Antibody edits against a fungal Bet v I family protein

The surface covered by this antibody Fv consisted of a helix and its neighbouring strands on a Bet v I/Major latex protein domain-containing protein from Dothideomycetes. All structures and binding outcomes here were computed, and none was measured.

Target sequence: MPFPVLFAIDGSHRHEIMLVESTDSLKALNAKISSLAADSPNCQEFMSKYKKKGGAQHITEMKVRWSTAGREAKTWPATTTVTQDNLEAVLKMVEISGIGRDVLEVKLEAGEEEGKE

Starting Fv: VH: EVQLVESGGGLVQPGGSLRLSCAASGFTFSYYDMNWVRQAPGKGLEWVGEISNKLEGGTTHYAESVKGRFTISRDDSKNSLYLQMNSLKTEDTAVYYCARRGTPTINGGSVTPTFDPWGQGTTVTVSS VL: DIVMTQTPLSLSVTPGQPASISCKSSQSFVLKWDLLFINWVLQKPGQSPQRLIYEASKRASGVPDRFSGSGSGTDFTLKISRVEAEDVGVYYCMQGFEGTTFGQGTKLEIK

Structure prediction before any mutation:
């Protein structure tokens, strides 16, 4: 059953919301987030900086920032880097924790212009 | 500017091993899934396998015809892709191409996972 | 495994005439995201394969506008409105959704 996840682009205070399945792959998430970041009005202020500079942006890292509320800092990390191996567990944890508590953060790096068609 | 160059092909006996290399240039190698595709003489294209990009953890996937015999690896610091072929059979005789799979971009022109570019190929002949 | 079946396997065309190649998949691709994985590749004589059509219908950079792709579901078509001598080669449809599978190829020749 799909559930909502907040994501943020590194360096932005604006969030977007997307539906995910806990079984989604990193490839599927990359495609969803990239499409939303390109088209969503909630990402436009942040993404317009990259349009003015030119060049395509690639997602190079995903991590979850865990809310600190009700969690012991000694045993609960501030962030967890998302990998293909831990993705399902991470998404289930975000789902169980409740909507709007934990945020998926993505890091962008400038890439090659040759991605244009 | 964007280039892929395969090397390491040759003549090998059935049951033997061979290691192919693919040198990449002109793009940030770690961002892309990399693939091996082969073509037997007079035949069509056959996908061999894929190794995912750095974000996706460099995971590998193989065609059933090569599972357990072939291993794909990459070294992002050397912009290089490898294919280790073991227990070679005569039906493995082919030209082997490396190919870059496109990856989603933001504010780019393409998010399509197509193969572009392709290398020029290296020939592997498995014959007694 | 997803099977991609091309027809015809061989075409002989008079220059200036149209050509059409059909590709049928064993799995349906109707959603916008599914079509990302449907592509056409051309291998000219003596050359490596090259990208031709992506997202089922979009031309790759440098591909003349006489080439067009269409289709959804299980049926995909590549059309050349006016065949030229430089178009000779083998055309493959492919899917990249689950692994990668190529069609058998369609050899285009000039009469």
């Amino acid at each position: 059953m799909p559930f909502p996840v907040l994501f943020a682009i590194d360096g932005s205070h604006r969030h977007e919301i997307m539906l995910v399945e806990s079984t989604d792959s990193l490839k599927a998430l990359n495609a969803k987030i990239s499409s939303l970041a390109a088209d969503s009005p909630n990402c436009q202020e942040f993404m317009s900086k990259y349009k003015k500079k030119g060049g395509a942006q690639h997602i190079t890292e995903m991590k979850v920032r865990w809310s600190t509320a009700g969690r012991e800092a000694k045993t609960w990390p501030a962030t967890t880097t998302v990998t293909q191996d831990n993705l399902e567990a991470v998404l289930k944890m975000v789902e169980i924790s409740g909507i709007g508590r934990d945020v998926l953060e993505v890091k962008l790096e400038a890439g090659e212009e040759e991605g244009k068609e | 500017e964007v280039q892929l160059v395969e090397s390491g092909g040759g003549l090998v006996q059935p049951g033997g091993s061979l290691r192919l290399s693919c040198a990449a240039s002109g793009f940030t190698f770690s961002y892309y899934d990399m693939n091996w595709v082969r073509q037997a003489p007079g035949k069509g294209l056959e996908w061999v396998g894929e190794i995912s990009n750095k974000l996706e953890g460099g995971t590998t996937h193989y065609a059933e015809s090569v599972k357990g015999r072939f291993t794909i690896s990459r070294d992002d610091s050397k912009n290089s892709l490898y294919l280790q072929m073991n227990s070679l059979k005569t039906e493995d005789t082919a030209v082997y191409y490396c190919a870059r799979r496109g990856t989603p971009t933001i504010n780019g022109g393409s998010v399509t996972p197509t193969f572009d570019p392709w290398g020029q190929g290296t020939t592997v002949t498995v014959s007694s | 495994d997803i099977v991609m079946t091309q027809t015809p396997l061989s075409l002989s065309v008079t220059p200036g005439q149209p050509a059409s190649i059909s590709c049928k998949s064993s799995q349906s691709f109707v959603l916008k995201w599914d079509l990302l994985f449907i592509n056409w590749v051309l291998q000219k004589p003596g050359q490596s394969p090259q990208r031709l059509i992506y997202e089922a219908s979009k031309r790759a950079s440098g591909v003349p506008d006489r080439f067009s792709g269409s289709g959804s579901g299980t049926d995909f078509t590549l059309k050349i409105s006016r065949v030229e001598a430089e178009d000779v080669g083998v055309y493959y449809c492919m899917q990249g959704f689950e692994g990668t599978t190529f069609g058998q190829g369609t050899k285009l020749e000039i009469k």

Numbering is sequential along each chain. Binder residues are marked heavy or light, and all others are the target's. Each mutant was made from and compared with the working design, the best so far.

The first mutant combined heavy T59H, at a CDR-H2 site without steady contact, and heavy I106T in CDR-H3. The isoleucine lay against target S34, A37, A38, M47 and L108, its backbone hydrogen-bonded to that of Q57. The pair was worth a look, because it greatly impaired predicted binding. No reliable complex emerged; threonine was probably too polar for this largely nonpolar pocket.

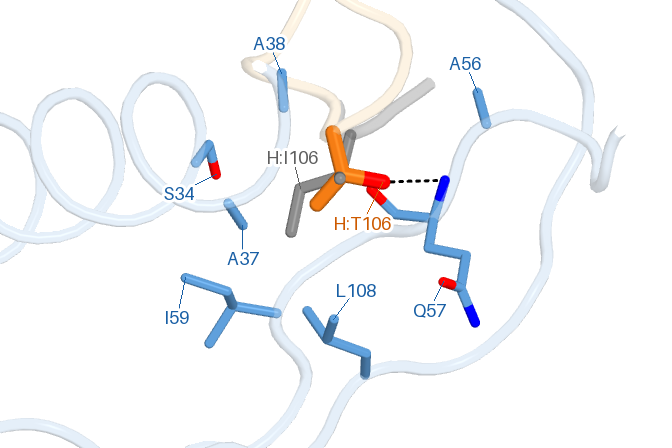
Heavy I106T (old side chain gray, new orange) near target S34, A37, A38 and L108 (blue). These views use one predicted model apiece and draw its polar contacts as dashes; some don't hold up in repeat predictions, and the text doesn't count them.

Heavy Y31S replaced a CDR-H1 tyrosine that touched target H58, T60 and G111 and hydrogen-bonded to E109. With it, heavy E56T replaced a CDR-H2 glutamate that touched L26 and salt-bridged K27. The predicted hold was far looser. The pose was uncertain, but losing the ring, the charge or both could explain this.

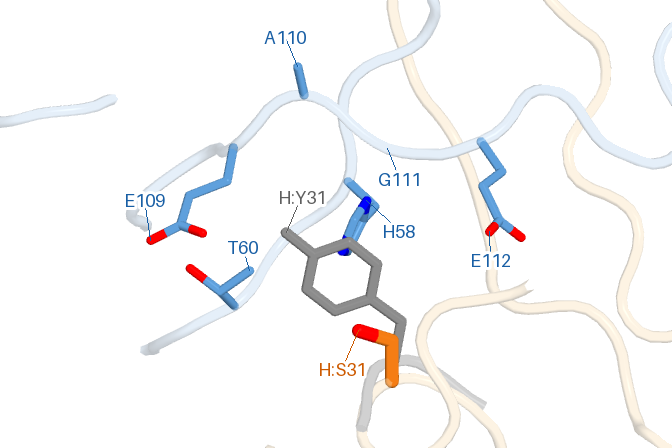
Heavy Y31S near target H58, T60 and E109.

Heavy E56Q neutralized that same partner of target K27, while heavy S110K changed a CDR-H3 residue without lasting contact. The computed consequence was that binding worsened. No dependable pose emerged, though glutamine's inability to form a salt bridge offered a possible reason.

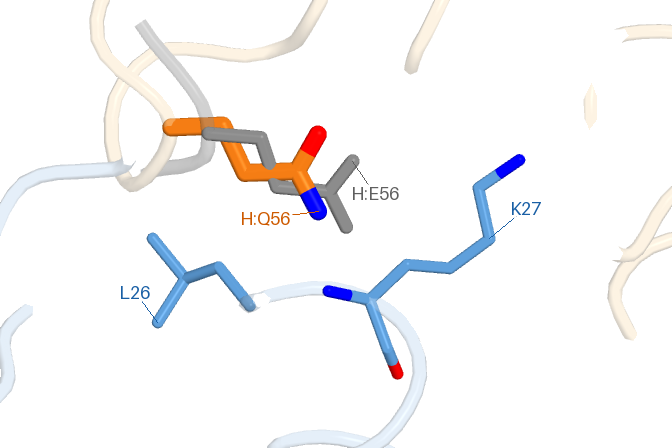
Heavy E56Q near target L26 and K27.

Heavy E56D shortened the acid beside target K27, and heavy S110D added another at the noncontacting site. They merited attention because predicted binding fell sharply. The complex could not be placed confidently. If the first edit was responsible, reach mattered as well as charge.

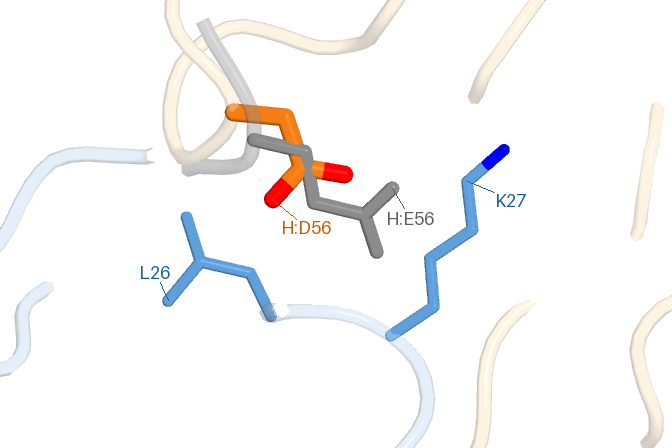
Heavy D56, from the edit E56D, near target L26 and K27.

Heavy Y31N, L55V, N107S and S110K came together. The tyrosine had covered target H58, the CDR-H2 leucine had met N30, I59, T60 and E61, and the CDR-H3 asparagine had grazed M47, G55 and A56. The modelled hold became much looser. No trustworthy pose remained, perhaps because smaller side chains left the strands poorly covered.

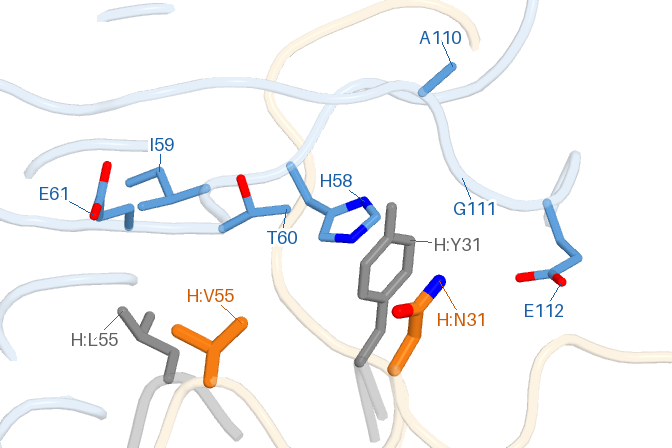
Heavy L55V and Y31N near target H58, I59, T60 and E61.

Heavy Y31F removed the hydroxyl from the tyrosine that bonded to target E109, and heavy S110T enlarged the noncontacting serine. As a consequence, predicted binding improved, and this became the working design. Phenylalanine rested on H58, T60, E109, A110 and G111, heavy T103 gained a hydrogen bond to H58, and heavy T110 stayed free. The ring thus seemed more important than its hydroxyl.

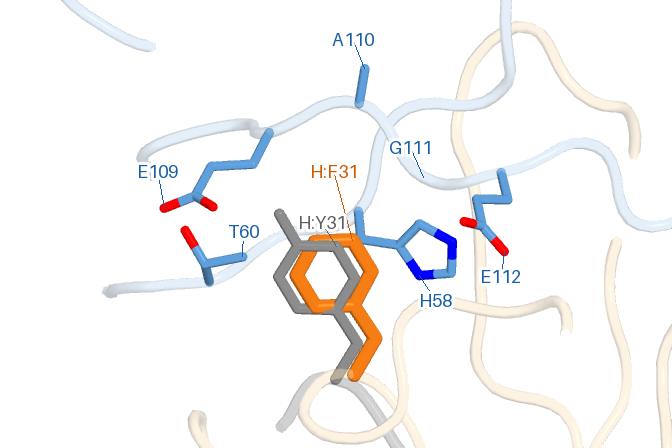
Heavy Y31F near target H58, T60, E109 and G111.

Heavy E56Q and I106T next altered both the partner of target K27 and the pocket residue beside A37. The combination was notable for severely impairing predicted binding. Its pose was unresolved, but a polar group in the pocket was again a likely cost.

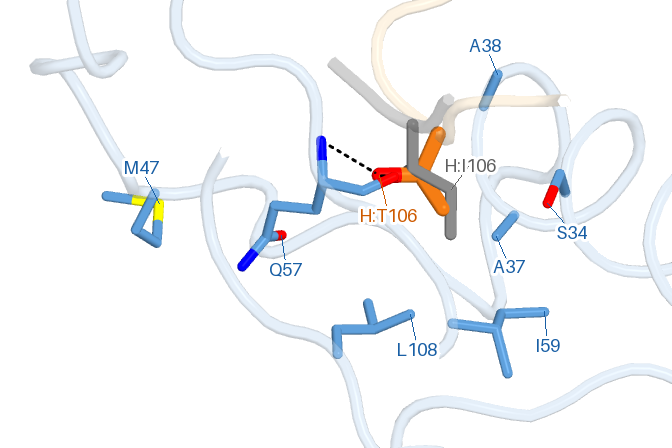
Heavy I106T near target S34, A37, M47 and L108.

Heavy G108P replaced a CDR-H3 glycine that brushed target A56, and light D34A removed a CDR-L1 acid without steady contact. The predicted hold was tighter, and both edits were kept. Neither new residue engaged the target, but salt bridges joined heavy R100 to E113 and light K32 to D39, and light W33 reached A28. Heavy T103 lost H58, and heavy P104 lost N30. Proline may have stiffened the loop, or removing the acid may have freed light K32.

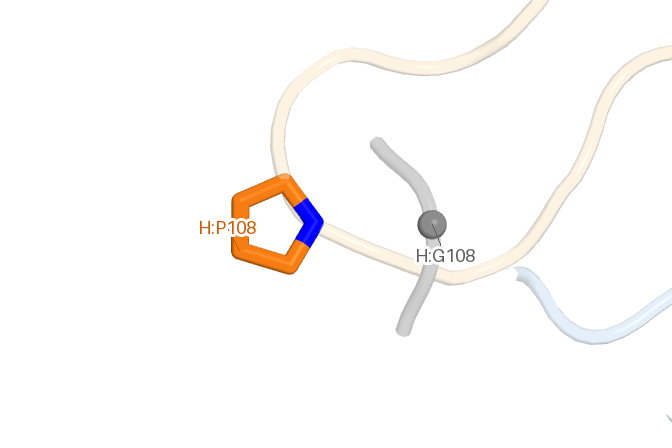
Heavy G108P, with the old binder laid onto the new pose and no target residue close enough to draw.

Heavy E56Q, where glutamate now touched target L26 and K27 without a salt bridge, accompanied heavy T105G, where threonine met A56, Q57 and H58. In the model, binding worsened. Glutamine kept its contacts, but glycine only skimmed S34 and Q57, and heavy L55 lost T60. Lost packing apparently outweighed new backbone hydrogen bonds from light G96 and F97 to K27.

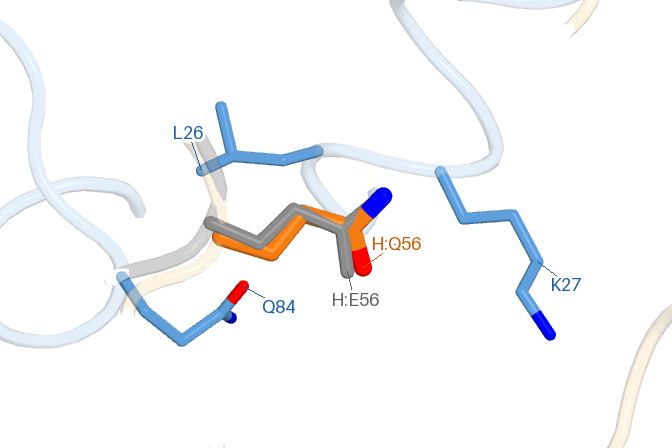
Heavy E56Q near target L26, K27 and Q84.

Heavy T112F changed a noncontacting CDR-H3 residue, and light G96R a CDR-L3 glycine grazing target K27. They deserved a look, as they impaired predicted binding. Neither added contact; heavy Y32 gained E114 while heavy R100 lost its bridge to E113. Arginine beside the target's lysine was plausibly repulsive.

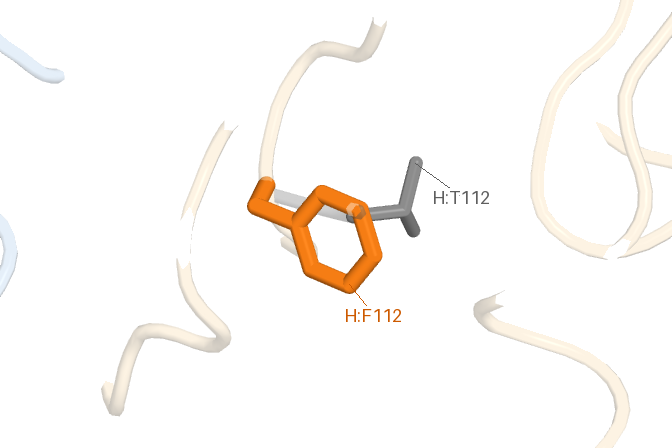
Heavy T112F, with no target residue close enough to draw.

Heavy R101L, G102E, T105K and N107K recast CDR-H3. The arginine had sat near the like-charged target K27, the glycine was free, the threonine met A56 through H58, and the asparagine brushed G55 through Q57. The computed hold tightened, and all were carried forward. Heavy K105 salt-bridged E114, heavy K107 made only glancing contact, and heavy L101 and E102 made no steady contact. The new bridge and relief of repulsion probably helped, though neither was isolated.

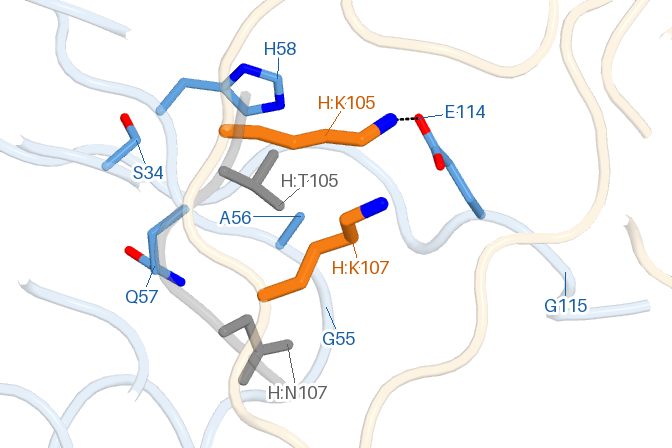
Heavy T105K and N107K near target A56, H58 and E114.

Heavy L55I and P113T came with light G96K and F97A. The leucine had spanned target N30 and I59 through M62, the proline was free, and both light residues bonded to K27 through their backbones, with the phenylalanine also touching A28. The predicted consequence was far worse binding. Isoleucine retained only T60, and both light positions let go. Early branching may have fitted the strand poorly, and lysine may have repelled K27.

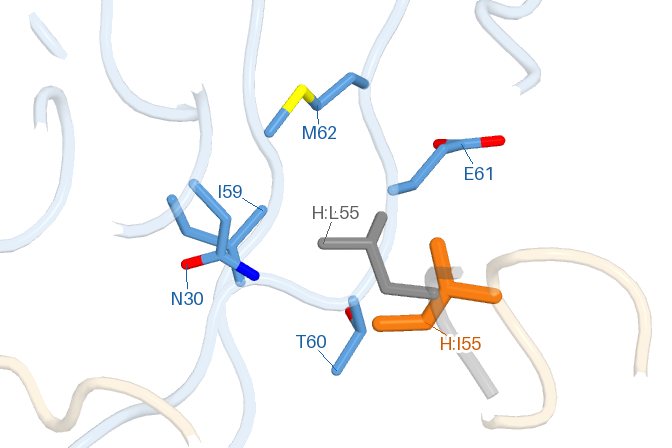
Heavy L55I near target N30, I59, T60, E61 and M62.

Heavy G26P changed a CDR-H1 glycine grazing target E112, and heavy I106V trimmed the pocket residue beside A37 and M47. The pair was of interest because it left predicted binding about the same, and it was not kept. Proline remained peripheral, while valine preserved the pocket contacts. Since valine resembles threonine in shape, this supported polarity as threonine's problem.

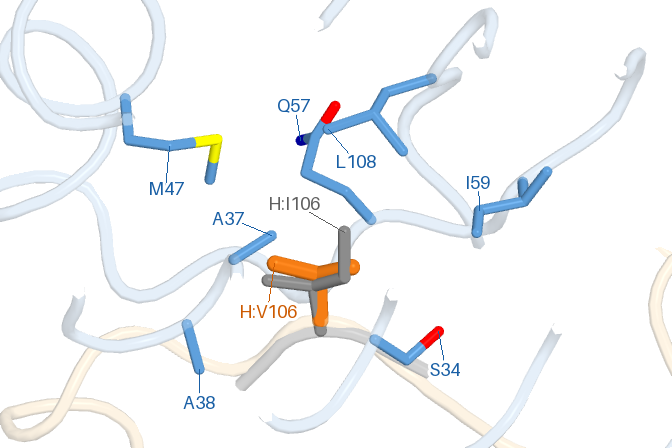
Heavy I106V near target S34, A37, A38 and M47.

Heavy I106L reshaped that pocket residue, and light W33S removed a CDR-L1 ring lying on target A28, A31 and K32. The expected hold was far looser. Leucine stayed in the pocket, but serine scarcely reached the target, and light K32, F37 and G96 lost contacts with D39, A31 and K27, respectively. Losing tryptophan seemed the likelier cause.

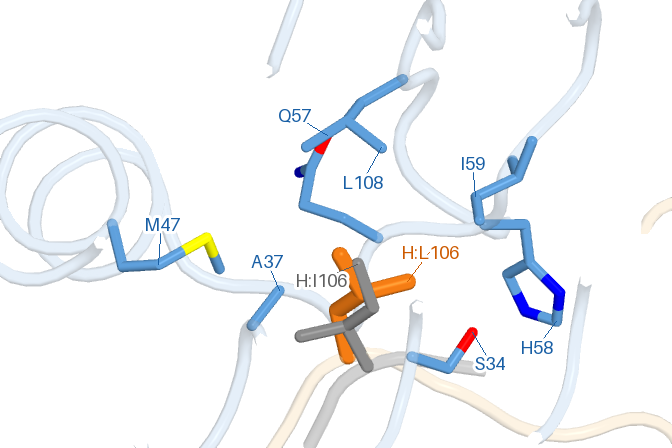
Heavy I106L near target S34, A37, M47 and I59.

Heavy K107R replaced a lysine brushing target A38 and A56, and light F37I a CDR-L1 ring against K27 and A31. Computed binding worsened as a result. Arginine stayed marginal and isoleucine lost contact. Heavy E50 and light K32 lost salt bridges, although heavy E56 regained one. The ring had probably helped seat the light chain on the helix.

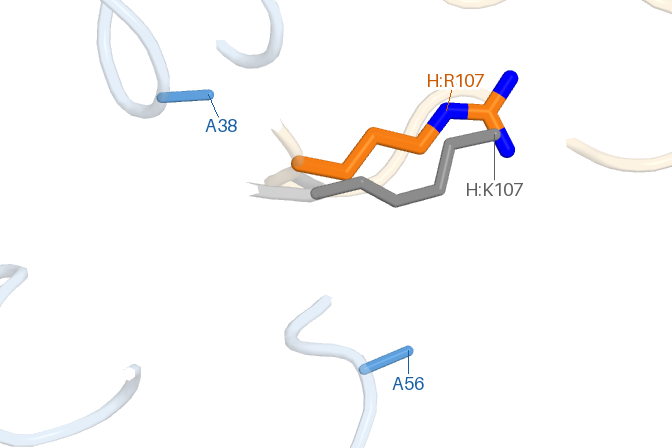
Heavy K107R near target A38 and A56.

Heavy E102G and P113V changed CDR-H3 residues that had no steady target contact. They were worth examining, because they improved predicted binding, and both entered the working design. The restored glycine just brushed target K27 and valine stayed free. However, heavy G109 gained a backbone hydrogen bond with A38, heavy V111 met S34 and heavy F27 met E114, while heavy I106 lost L108. The benefit was presumably indirect, through loop shape.

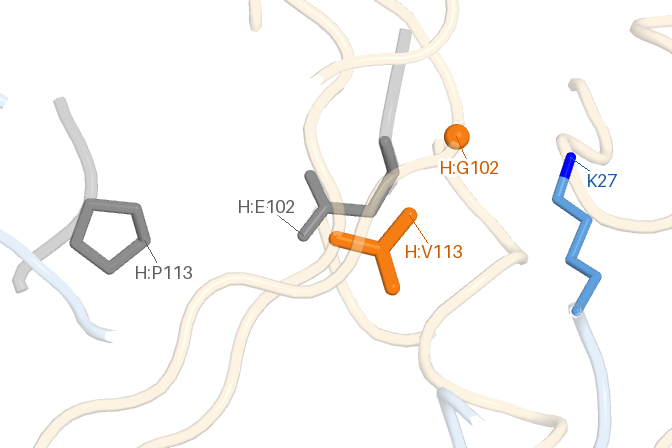
Heavy P113V and E102G with target K27, the old binder laid onto the new pose.

Heavy G102Y, K105I, K107I and P108F made CDR-H3 more hydrophobic. The glycine had grazed target K27, both lysines touched A56, heavy K105 also met H58 and bridged to E114, and the proline touched K51. The predicted hold was looser. The isoleucines kept the packing but not the bridge, a likely cost, and phenylalanine met G54 instead of K51.

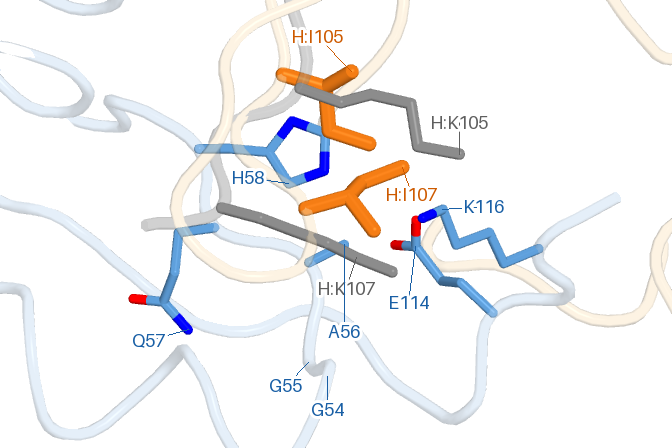
Heavy K105I and K107I near target A56, H58 and E114.

The best design overall carried heavy Y31F, R101L, T105K, N107K, G108P, S110T and P113V with light D34A. It was predicted to bind far better than the start, with a confidently modelled interface.

Final Fv: VH: EVQLVESGGGLVQPGGSLRLSCAASGFTFSFYDMNWVRQAPGKGLEWVGEISNKLEGGTTHYAESVKGRFTISRDDSKNSLYLQMNSLKTEDTAVYYCARLGTPKIKPGTVTVTFDPWGQGTTVTVSS VL: DIVMTQTPLSLSVTPGQPASISCKSSQSFVLKWALLFINWVLQKPGQSPQRLIYEASKRASGVPDRFSGSGSGTDFTLKISRVEAEDVGVYYCMQGFEGTTFGQGTKLEIK

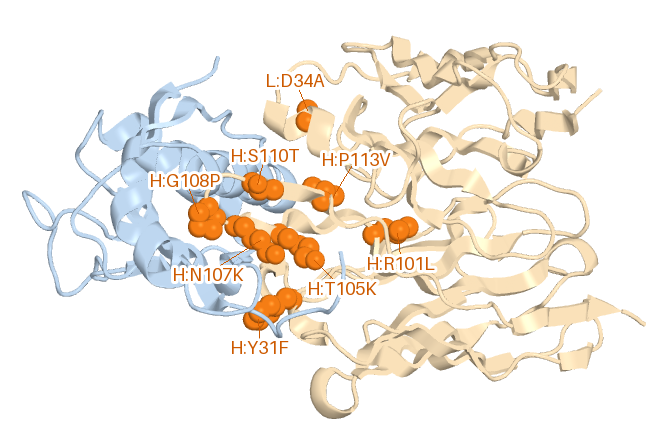
The final complex, with the target pale blue, the binder pale orange and side chains that differ from the start as orange spheres.

The predictions favored isoleucine or valine at heavy 106, in the pocket by target A37, with its backbone paired to Q57. Over the strands they favored an aromatic ring at heavy 31 and leucine at heavy 55, and on the helix, aromatic rings at light 33 and 37. Target K27 was best surrounded by the acids heavy D33, E50 and E56 and the backbones of light G96 and F97, while target E114 and D39 suited lysines at heavy 105 and light 32. Because edits came in groups, these preferences remained inferences. The predictions argued against a polar residue in the pocket, positive charge near target K27, and loss of the rings that covered the helix and strands.